The target was a bacterial PilZ domain-containing protein.

Target sequence: MMTSDRTIRWIENLAEQELLIKSGEKSSIDISTTKEEVLSVETGNFVQDLLHQFEYLVRLFNSRVDSDGLQIKLVRGSDSGSGFSLIRNRMKLTLSAPSPGRIQLGCMKIVEEGAAMPPKTTVMFTGVIESEFGTFHDVEWYFLGAKVGAEQVARHYLTEFIQASR

Starting minibinder sequence: DRLRRRLRRLLRAAERLNSDTSFPTIISVLAEFEAVARAAGDREVARALAEALERVFRDNGIDLEIKEREDGGDPRFIFIIELR

Here is the predicted structure of the unmutated complex.
Amino acid sequence: MMTSDRTIRWIENLAEQELLIKSGEKSSIDISTTKEEVLSVETGNFVQDLLHQFEYLVRLFNSRVDSDGLQIKLVRGSDSGSGFSLIRNRMKLTLSAPSPGRIQLGCMKIVEEGAAMPPKTTVMFTGVIESEFGTFHDVEWYFLGAKVGAEQVARHYLTEFIQASR
Amino acid sequence: DRLRRRLRRLLRAAERLNSDTSFPTIISVLAEFEAVARAAGDREVARALAEALERVFRDNGIDLEIKEREDGGDPRFIFIIELR
Repeated sequence: MMTSDRTIRWIENLAEQELLIKSGEKSSIDISTTKEEVLSVETGNFVQDLLHQFEYLVRLFNSRVDSDGLQIKLVRGSDSGSGFSLIRNRMKLTLSAPSPGRIQLGCMKIVEEGAAMPPKTTVMFTGVIESEFGTFHDVEWYFLGAKVGAEQVARHYLTEFIQASR
Repeated sequence: DRLRRRLRRLLRAAERLNSDTSFPTIISVLAEFEAVARAAGDREVARALAEALERVFRDNGIDLEIKEREDGGDPRFIFIIELR
């Protein structure tokens, strides 16, 4: 039972929190802050899982197409690991985590650098994946009310992006 | 209850709109609108929300047009954005 290590760590963490509260070093209000911190870390982990899935799938897709015009470029975000983007045929899909427990996507036409602010920008679709704490205090991710993993999300949105960027 | 929570999220996201609003912030508001529209499950409610959101954007110097796209039963939207 390899989950016993997580169970032991979970109960040890609870005990440590009780001791900190007893000593006055931490208030019971700080317990809710700890939940937020866990959610923030797990959101970063899920974004990294998504990045790995997209990198793998994009590499496979690019290896099967026969011209540069069909290929997808994956670009990491420049700020604090805030997400990443896919670019193809003047379409850009951006994935970000604007808050703990929330991941969002937007697919839009790229503005050419020579046009200052284009009069129109078209967003083709958006998406949101949200978390909930599961029965065993682990973080679970949901898309349209269904529990999902990073592979399922990546397959869905890579398909949407390839179709939108034709 | 989920609708009420998502509506509160949409309102909070929309409060961040101003004349200097970044594109990622715009995307966040649009994603919240789609979540609310889906949770409502009512085309007339979604249209009313879309019209209200377009007015809020316009009040903040952003022309937004929300077009509904039918795509296999799930409501889908296309957003056209012009800065003024």

All structures described here were modelled, and each verdict on whether binding rose, fell or held steady came from computation rather than measurement.

In step 1, the binder replacement Ile81→Val was predicted to strengthen binding. Position 81, in the binder's second strand, formed a backbone-to-backbone hydrogen bond with target Thr121, and valine preserved it. Both residues are β-branched and well suited to a strand, with valine shorter by one carbon. Elsewhere, binder Glu34 gained a hydrogen bond to the backbone of target Thr126. The smaller side chain may have let the binder settle more closely, although the local contacts did not show why. This variant became the parent.

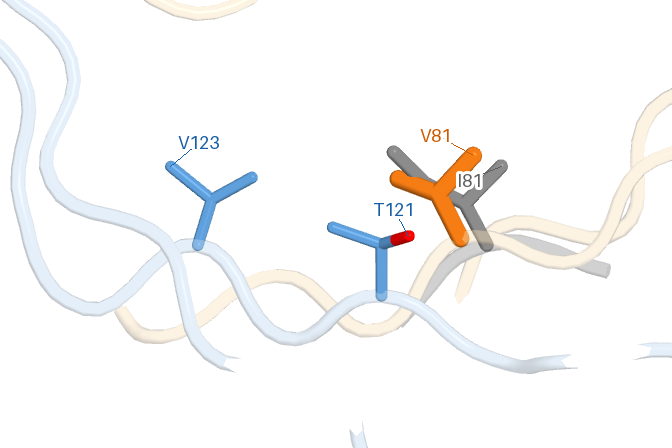
Ile81→Val near target Thr121 and Val123, with the old side chain in gray, the new one in orange and target residues in blue. The close-ups each come from a single predicted structure, whose polar contacts are dashed; a bond that most other predictions lack is treated as absent in the text.

Step 2 introduced Phe77→Val, and predicted affinity was much lower. Phe77, also in the second strand, had only grazed target Val123, Met124 and Phe125, yet with valine no reliable complex could be modelled. Such light contacts hardly explained the loss; the aromatic ring may also have supported the binder's own fold. Phe77 was retained.

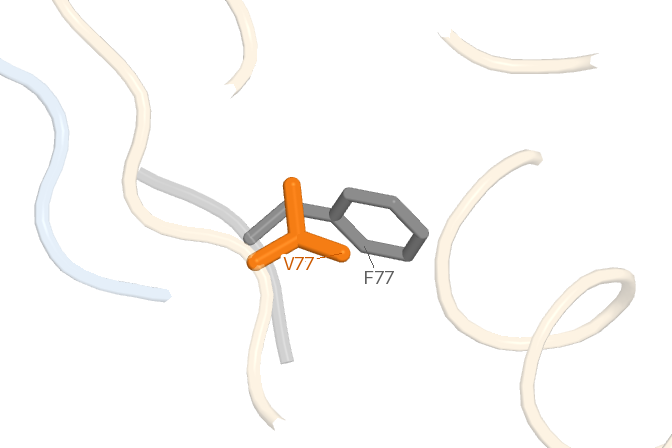
The Phe77→Val replacement, with no target residue near enough to be drawn.

The pair Arg9→Lys/Glu34→Ile, in step 3, was predicted to weaken binding severely. In the parent, Arg9 of the first helix formed a salt bridge with target Glu130 while lying near the like-charged target Arg102. Glu34 of the second helix hydrogen-bonded to target Thr126, including its backbone. The variant had no dependable binding pose and was dropped. Lysine conserves the positive charge, whereas isoleucine has no side-chain group for hydrogen bonding, so position 34 was the likelier cause, but the replacements were not separated.

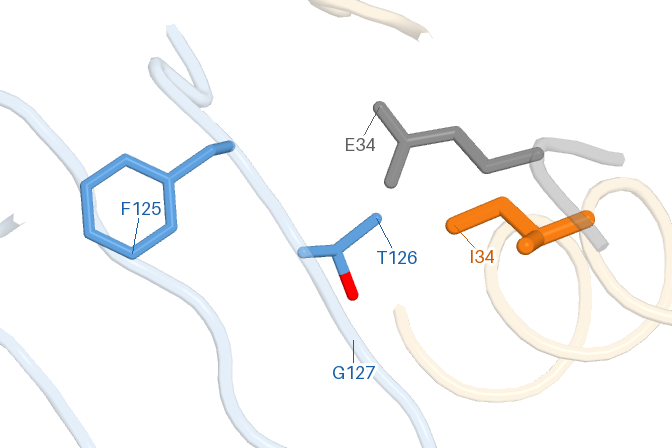
Glu34→Ile beside target Phe125, Thr126 and Gly127.

With Arg9→Ile/Ile78→Thr in step 4, predicted affinity was essentially unchanged. Ile9 made no stable contact with the target, giving up both the salt bridge to Glu130 and the unfavorable proximity to Arg102, which binder Arg6 now approached. In the second strand, Thr78 hydrogen-bonded to the backbone of target Met124, where isoleucine had made only slight contact. Binder Phe23 lost its packing against target Val123, and Glu34 lost its bond to the backbone of target Thr126. Gains and losses may have cancelled, and the parent was kept.

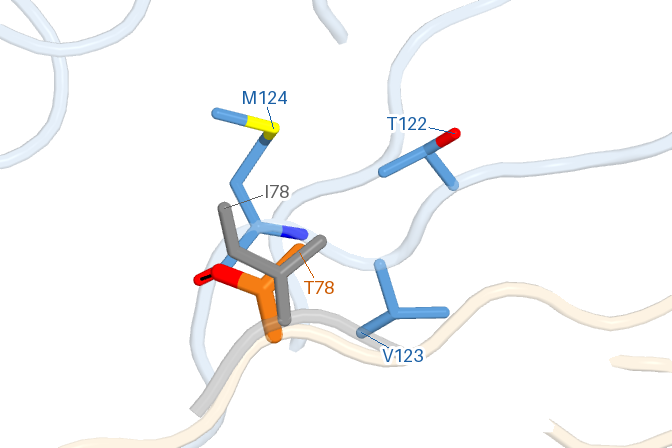
Ile78→Thr alongside target Thr122, Val123 and Met124.

In step 5, Ile27→Thr caused a large drop in predicted affinity. Ile27 projected from the second helix onto target Met108 and Val123, a nonpolar patch on the target's strands. Threonine keeps the β-branch but is smaller and carries a hydroxyl group, and with it the binder could not be placed with confidence. The patch probably needed a fully hydrophobic partner, and the replacement was discarded.

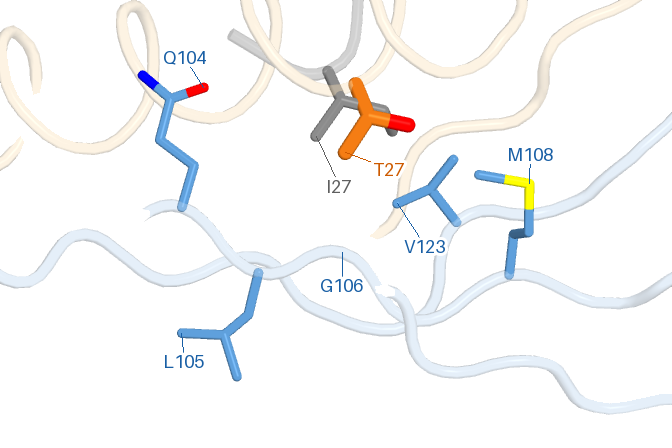
Ile27→Thr facing target Gln104, Leu105, Gly106, Met108 and Val123.

Ala31→Leu, in step 6, was predicted to weaken binding greatly. One helical turn beyond Ile27, Ala31 lay in light contact with target Thr126 and Val128. The leucine variant yielded no trustworthy pose. A side chain as short as alanine reaches the target only where the surfaces are close, so leucine probably lacked room. Alanine stayed.

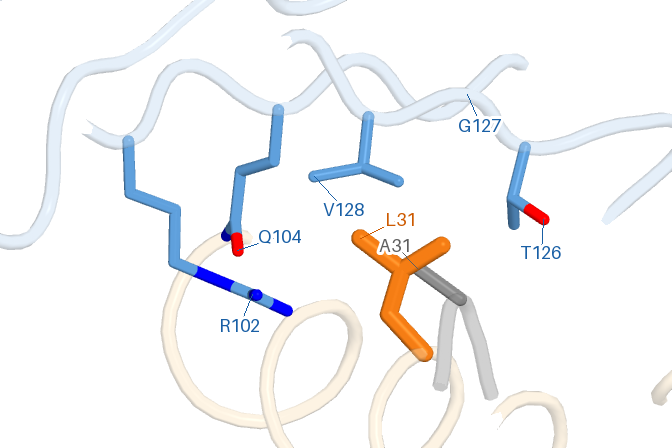
Ala31→Leu among target Arg102, Gln104, Thr126, Gly127 and Val128.

Step 7 combined Pro24→Asn/Ser28→Gly, and predicted affinity was higher. Both positions lay in the second helix. Asn24 kept the backbone hydrogen bond that proline had made to target Gln104. At position 28, the serine's hydrogen bond to Gln104 gave way to one between the glycine backbone and target Arg102, and binder Ile27 gained packing against target Gly106. Removing the serine side chain may have allowed a closer approach of the helix, though neither replacement could be credited alone. Both were carried into the new parent.

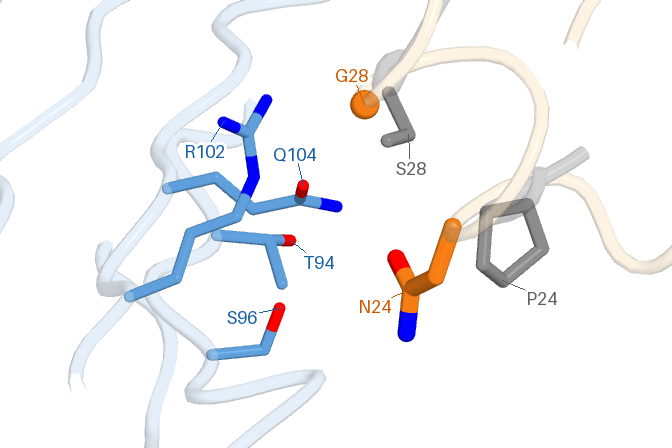
Pro24→Asn/Ser28→Gly opposite target Thr94, Ser96, Arg102 and Gln104.

Predicted affinity fell sharply with Val81→Lys in step 8. Lysine barely reached target Thr121, and the backbone hydrogen bond made there by valine disappeared. Binder Leu83 now rested against Thr121 in place of Phe23, and Gly28 lost its bond to target Arg102. Since isoleucine and valine had both supported the strand pairing, a long, charged residue without a β-branch appeared poorly suited to holding it. Val81 was retained.

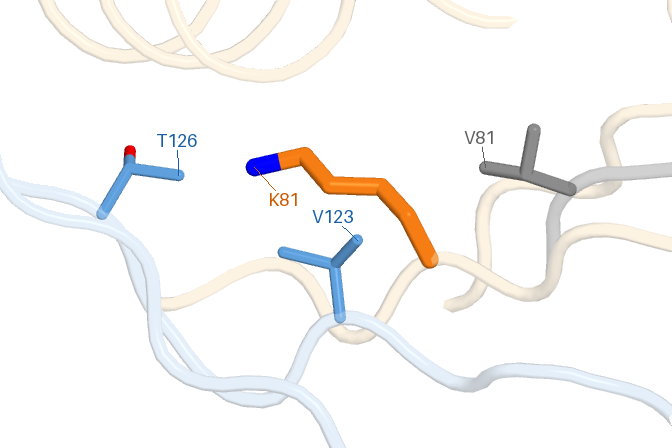
Val81→Lys with target Val123 and Thr126, the old binder laid onto the new pose.

Step 9, Leu30→Gln, was also predicted to weaken binding substantially. Leu30, in the second helix, had made only marginal contact with target Val123 and Thr126, but no convincing complex was obtained with glutamine. Leucine may have filled a nonpolar space between the binder's helix and the target that an amide fitted poorly. The parent was unchanged.

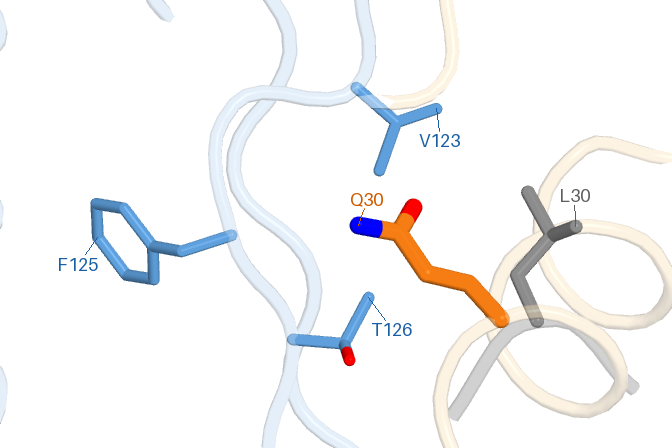
Leu30→Gln near target Val123, Phe125 and Thr126.

In step 10, Asn24→Pro/Ile80→Val left predicted affinity about where it was. The restored proline made the same backbone hydrogen bond to target Gln104. In the second strand, Val80 packed against target Lys120, whereas isoleucine had only brushed Lys120, Thr121 and Thr122. The result hinted that Gly28 mattered more than Asn24 in step 7, although the accompanying valine left this uncertain. Neither replacement was adopted.

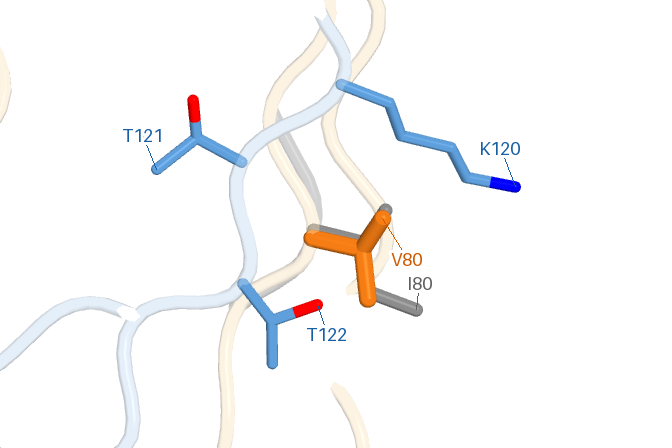
Ile80→Val beside target Lys120, Thr121 and Thr122.

For Arg9→Glu/Leu30→Lys, in step 11, predicted affinity was lower. Arg9 had only just reached target Glu130 in this parent, and Glu9 had no persistent contact. Lys30 packed against target Val123 and Thr126, presumably through its aliphatic stem, and binder Ile27, Pro75 and Glu82 gained packing against target Gln104, Phe125 and Pro118, respectively. However, Ile27 left target Val123, and hydrogen bonds were lost from Gly28 to target Arg102 and from Glu34 to target Thr126. Lysine may have disturbed the seating of the helix, but a contribution from the charge reversal could not be excluded. The pair was rejected.

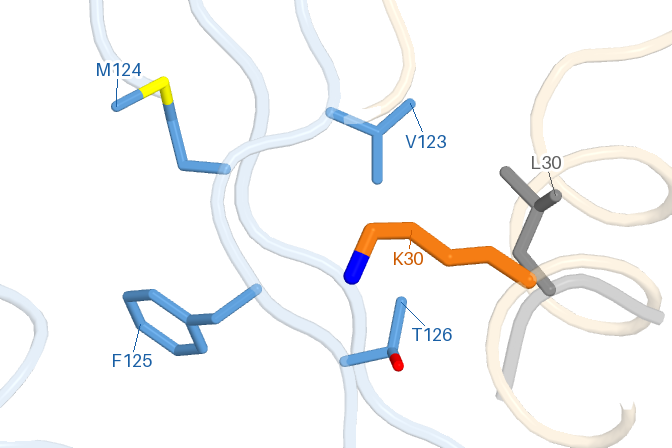
Leu30→Lys against target Val123, Met124, Phe125 and Thr126.

Phe79→His, in step 12, was predicted to weaken binding markedly. Like phenylalanine, histidine at this second-strand position packed against target Val123 and formed a backbone hydrogen bond with it, so the contacts did not account for the result. A smaller, more polar ring may have been less favorable to bury against valine. Phe79 was kept.

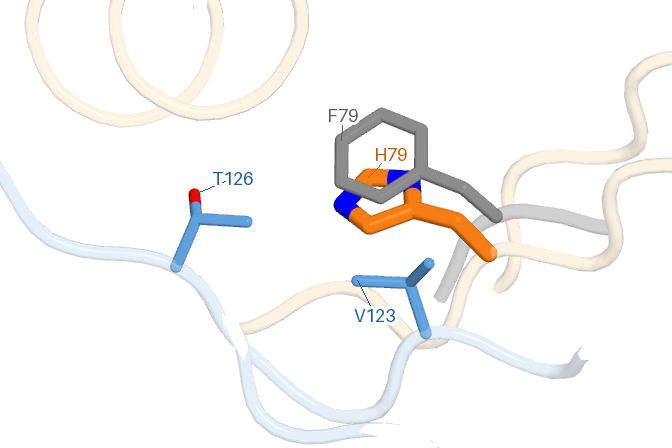
Phe79→His near target Val123 and Thr126.

In step 13, Leu30→Phe gave a much lower predicted affinity. The ring only skimmed target Thr126 and lost leucine's light contact with Val123. Binder Ile27 also came away from target Val123, Gly28 from target Arg102, and Arg38 from target Leu144. Losses spread along the helix suggested that the bulky ring had displaced it. Together with the glutamine and lysine variants, this implied that position 30 depended on leucine's shape as well as its hydrophobicity, and leucine remained.

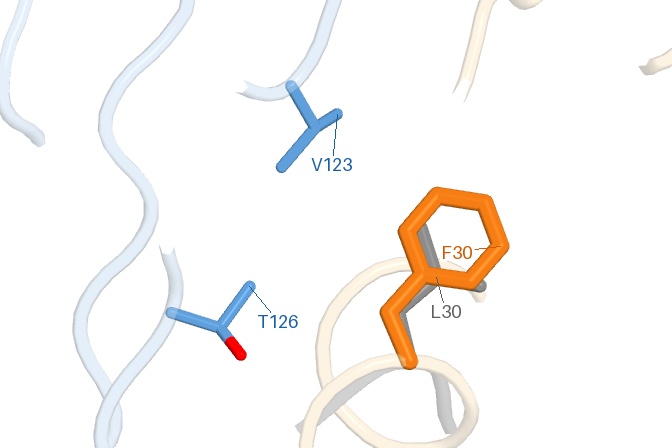
Leu30→Phe next to target Val123 and Thr126.

Step 14 introduced Phe23→Glu, which was predicted to strengthen binding. Phe23, near the start of the second helix, had packed against target Met108, Thr121 and Val123. Glutamate kept the Met108 contact and formed a salt bridge with target Lys92. In addition, binder Asn24 hydrogen-bonded to target Ser96, Ile27 packed against target Met108, and Asp63 met target Lys120, while Gly28 lost its bond to target Arg102. Position 23 appeared to lie at the rim of the nonpolar patch, where a side chain could pack with its stem and pair its charge with lysine. This design became the parent.

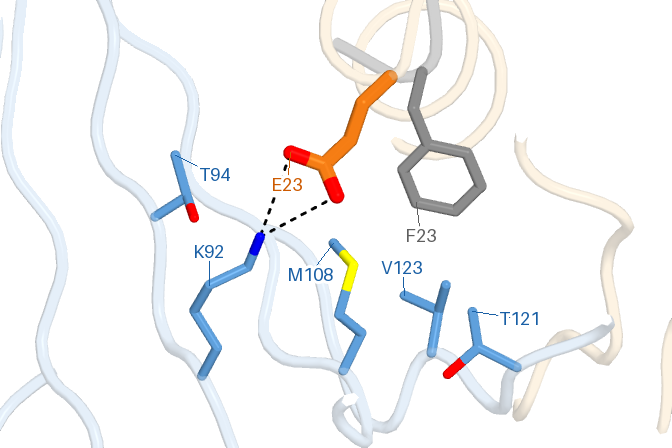
Phe23→Glu with target Lys92, Thr94, Met108, Thr121 and Val123.

With Ile27→Lys in step 15, binding was predicted to be far weaker. Ile27 had been seated against target Gly106, Met108 and Val123, and the lysine variant produced no credible pose. As with threonine, the likely cause was a polar group placed in the middle of the nonpolar patch, here with the added cost of burying a charge. Isoleucine was retained.

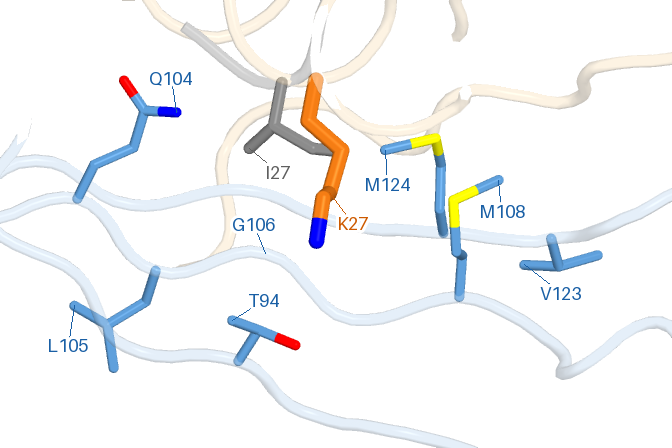
Ile27→Lys facing target Gln104, Gly106, Met108 and Val123.

Step 16, Phe77→Lys, lowered predicted affinity considerably. Whereas phenylalanine had lightly touched target Val123 and Met124, lysine packed against target Phe125 and formed a salt bridge with target Glu160, but the binder shifted. Its Val81 now paired with the backbone of target Val123, suggesting a slip in strand register. Binder Arg76 reached target Leu144, and Asp74 came close to the like-charged Glu160. Asn24 lost its bond to target Ser96, Ile27 its packing against target Val123, and Glu34 its bond to the backbone of target Thr126. As in step 2, the ring seemed necessary to maintain the original arrangement, and it was kept.

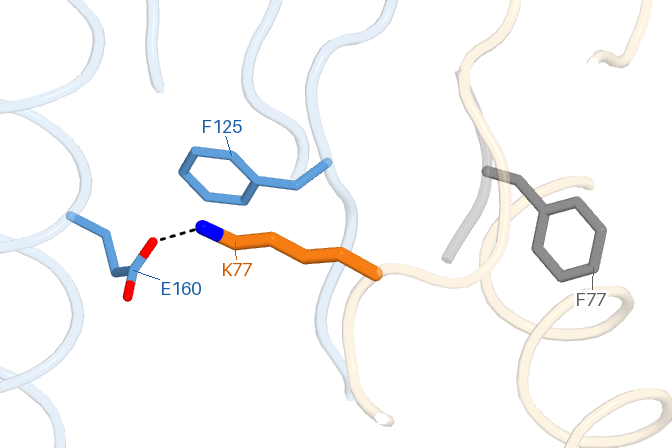
Phe77→Lys with target Phe125 and Glu160, the old binder laid onto the new pose.

In step 17, Ile80→Asp raised predicted affinity. Isoleucine had packed against target Lys120, whereas aspartate hydrogen-bonded to target Thr122. Binder Glu23 and Ile26 gained packing against target Met117, and Leu83 against target Pro119. Binder Asp63 lost its packing and salt bridge with target Lys120, and Glu34 its bond to the backbone of target Thr126. Side chains alternate along a strand, so position 80 pointed away from Phe79 and Val81, toward polar target residues. That setting tolerated isoleucine and valine but apparently suited a hydrogen-bond acceptor better. Asp80 was carried forward.

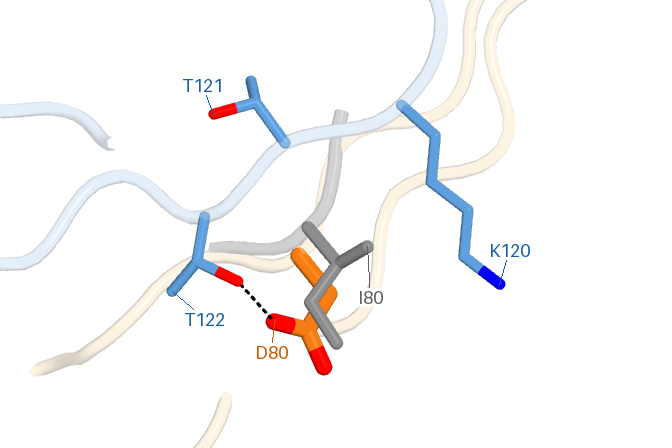
Ile80→Asp alongside target Lys120, Thr121 and Thr122.

Arg5→Val, in step 18, had no appreciable effect on predicted affinity. Neither residue at this first-helix position made a lasting contact with the target. Binder Val81 gained packing against target Met117 without evident benefit, and the parent was kept.

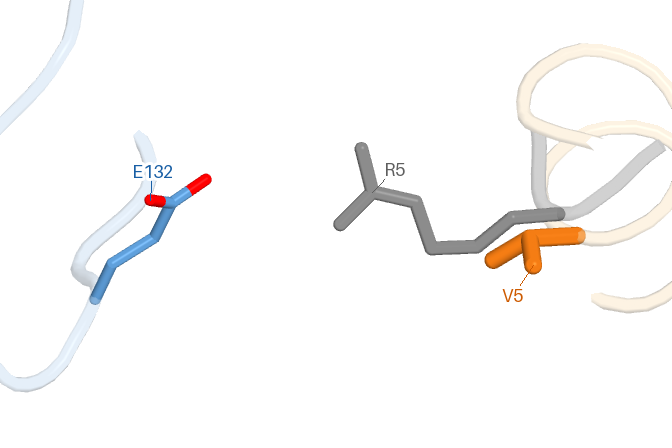
Arg5→Val with target Glu132.

The best design was therefore that of step 17, carrying Phe23→Glu/Pro24→Asn/Ser28→Gly/Ile80→Asp/Ile81→Val. Its predicted affinity was much higher than that of the starting design, and its interface was modelled with confidence.

Final sequence: DRLRRRLRRLLRAAERLNSDTSENTIIGVLAEFEAVARAAGDREVARALAEALERVFRDNGIDLEIKEREDGGDPRFIFDVELR

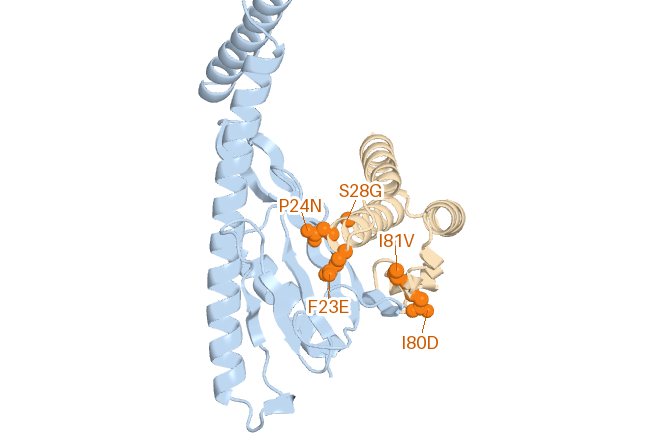
The whole final complex, with the target in pale blue, the binder in pale orange and side chains that differ from the start as orange spheres.

Overall, the predictions favored a binder that paired a strand with the target and laid a helix closely against the neighboring surface. In the strand, binder Phe79, Val81 and Leu83 made backbone hydrogen bonds to target Val123, Thr121 and Pro119. Phenylalanine was preferred at 77 and 79, a small β-branched hydrophobic residue at 81, and aspartate at 80, facing target Thr122. In the helix, the predictions favored Ile27 over target Gly106, Met108 and Val123, leucine at 30, and small residues at 31 and probably 28. Polar partners suited the rim: binder Glu23 with target Lys92, Glu32 with target Arg102, Glu34 with target Thr126, and Arg76 with target Glu160, although only Glu23 was tested by a single replacement. Binder positions 5, 9 and 24 appeared more tolerant. The changes to avoid were polar or charged residues at 27, 30, 79 and 81, extra bulk at 30 or 31, and loss of the ring at 77, even in exchange for a new salt bridge.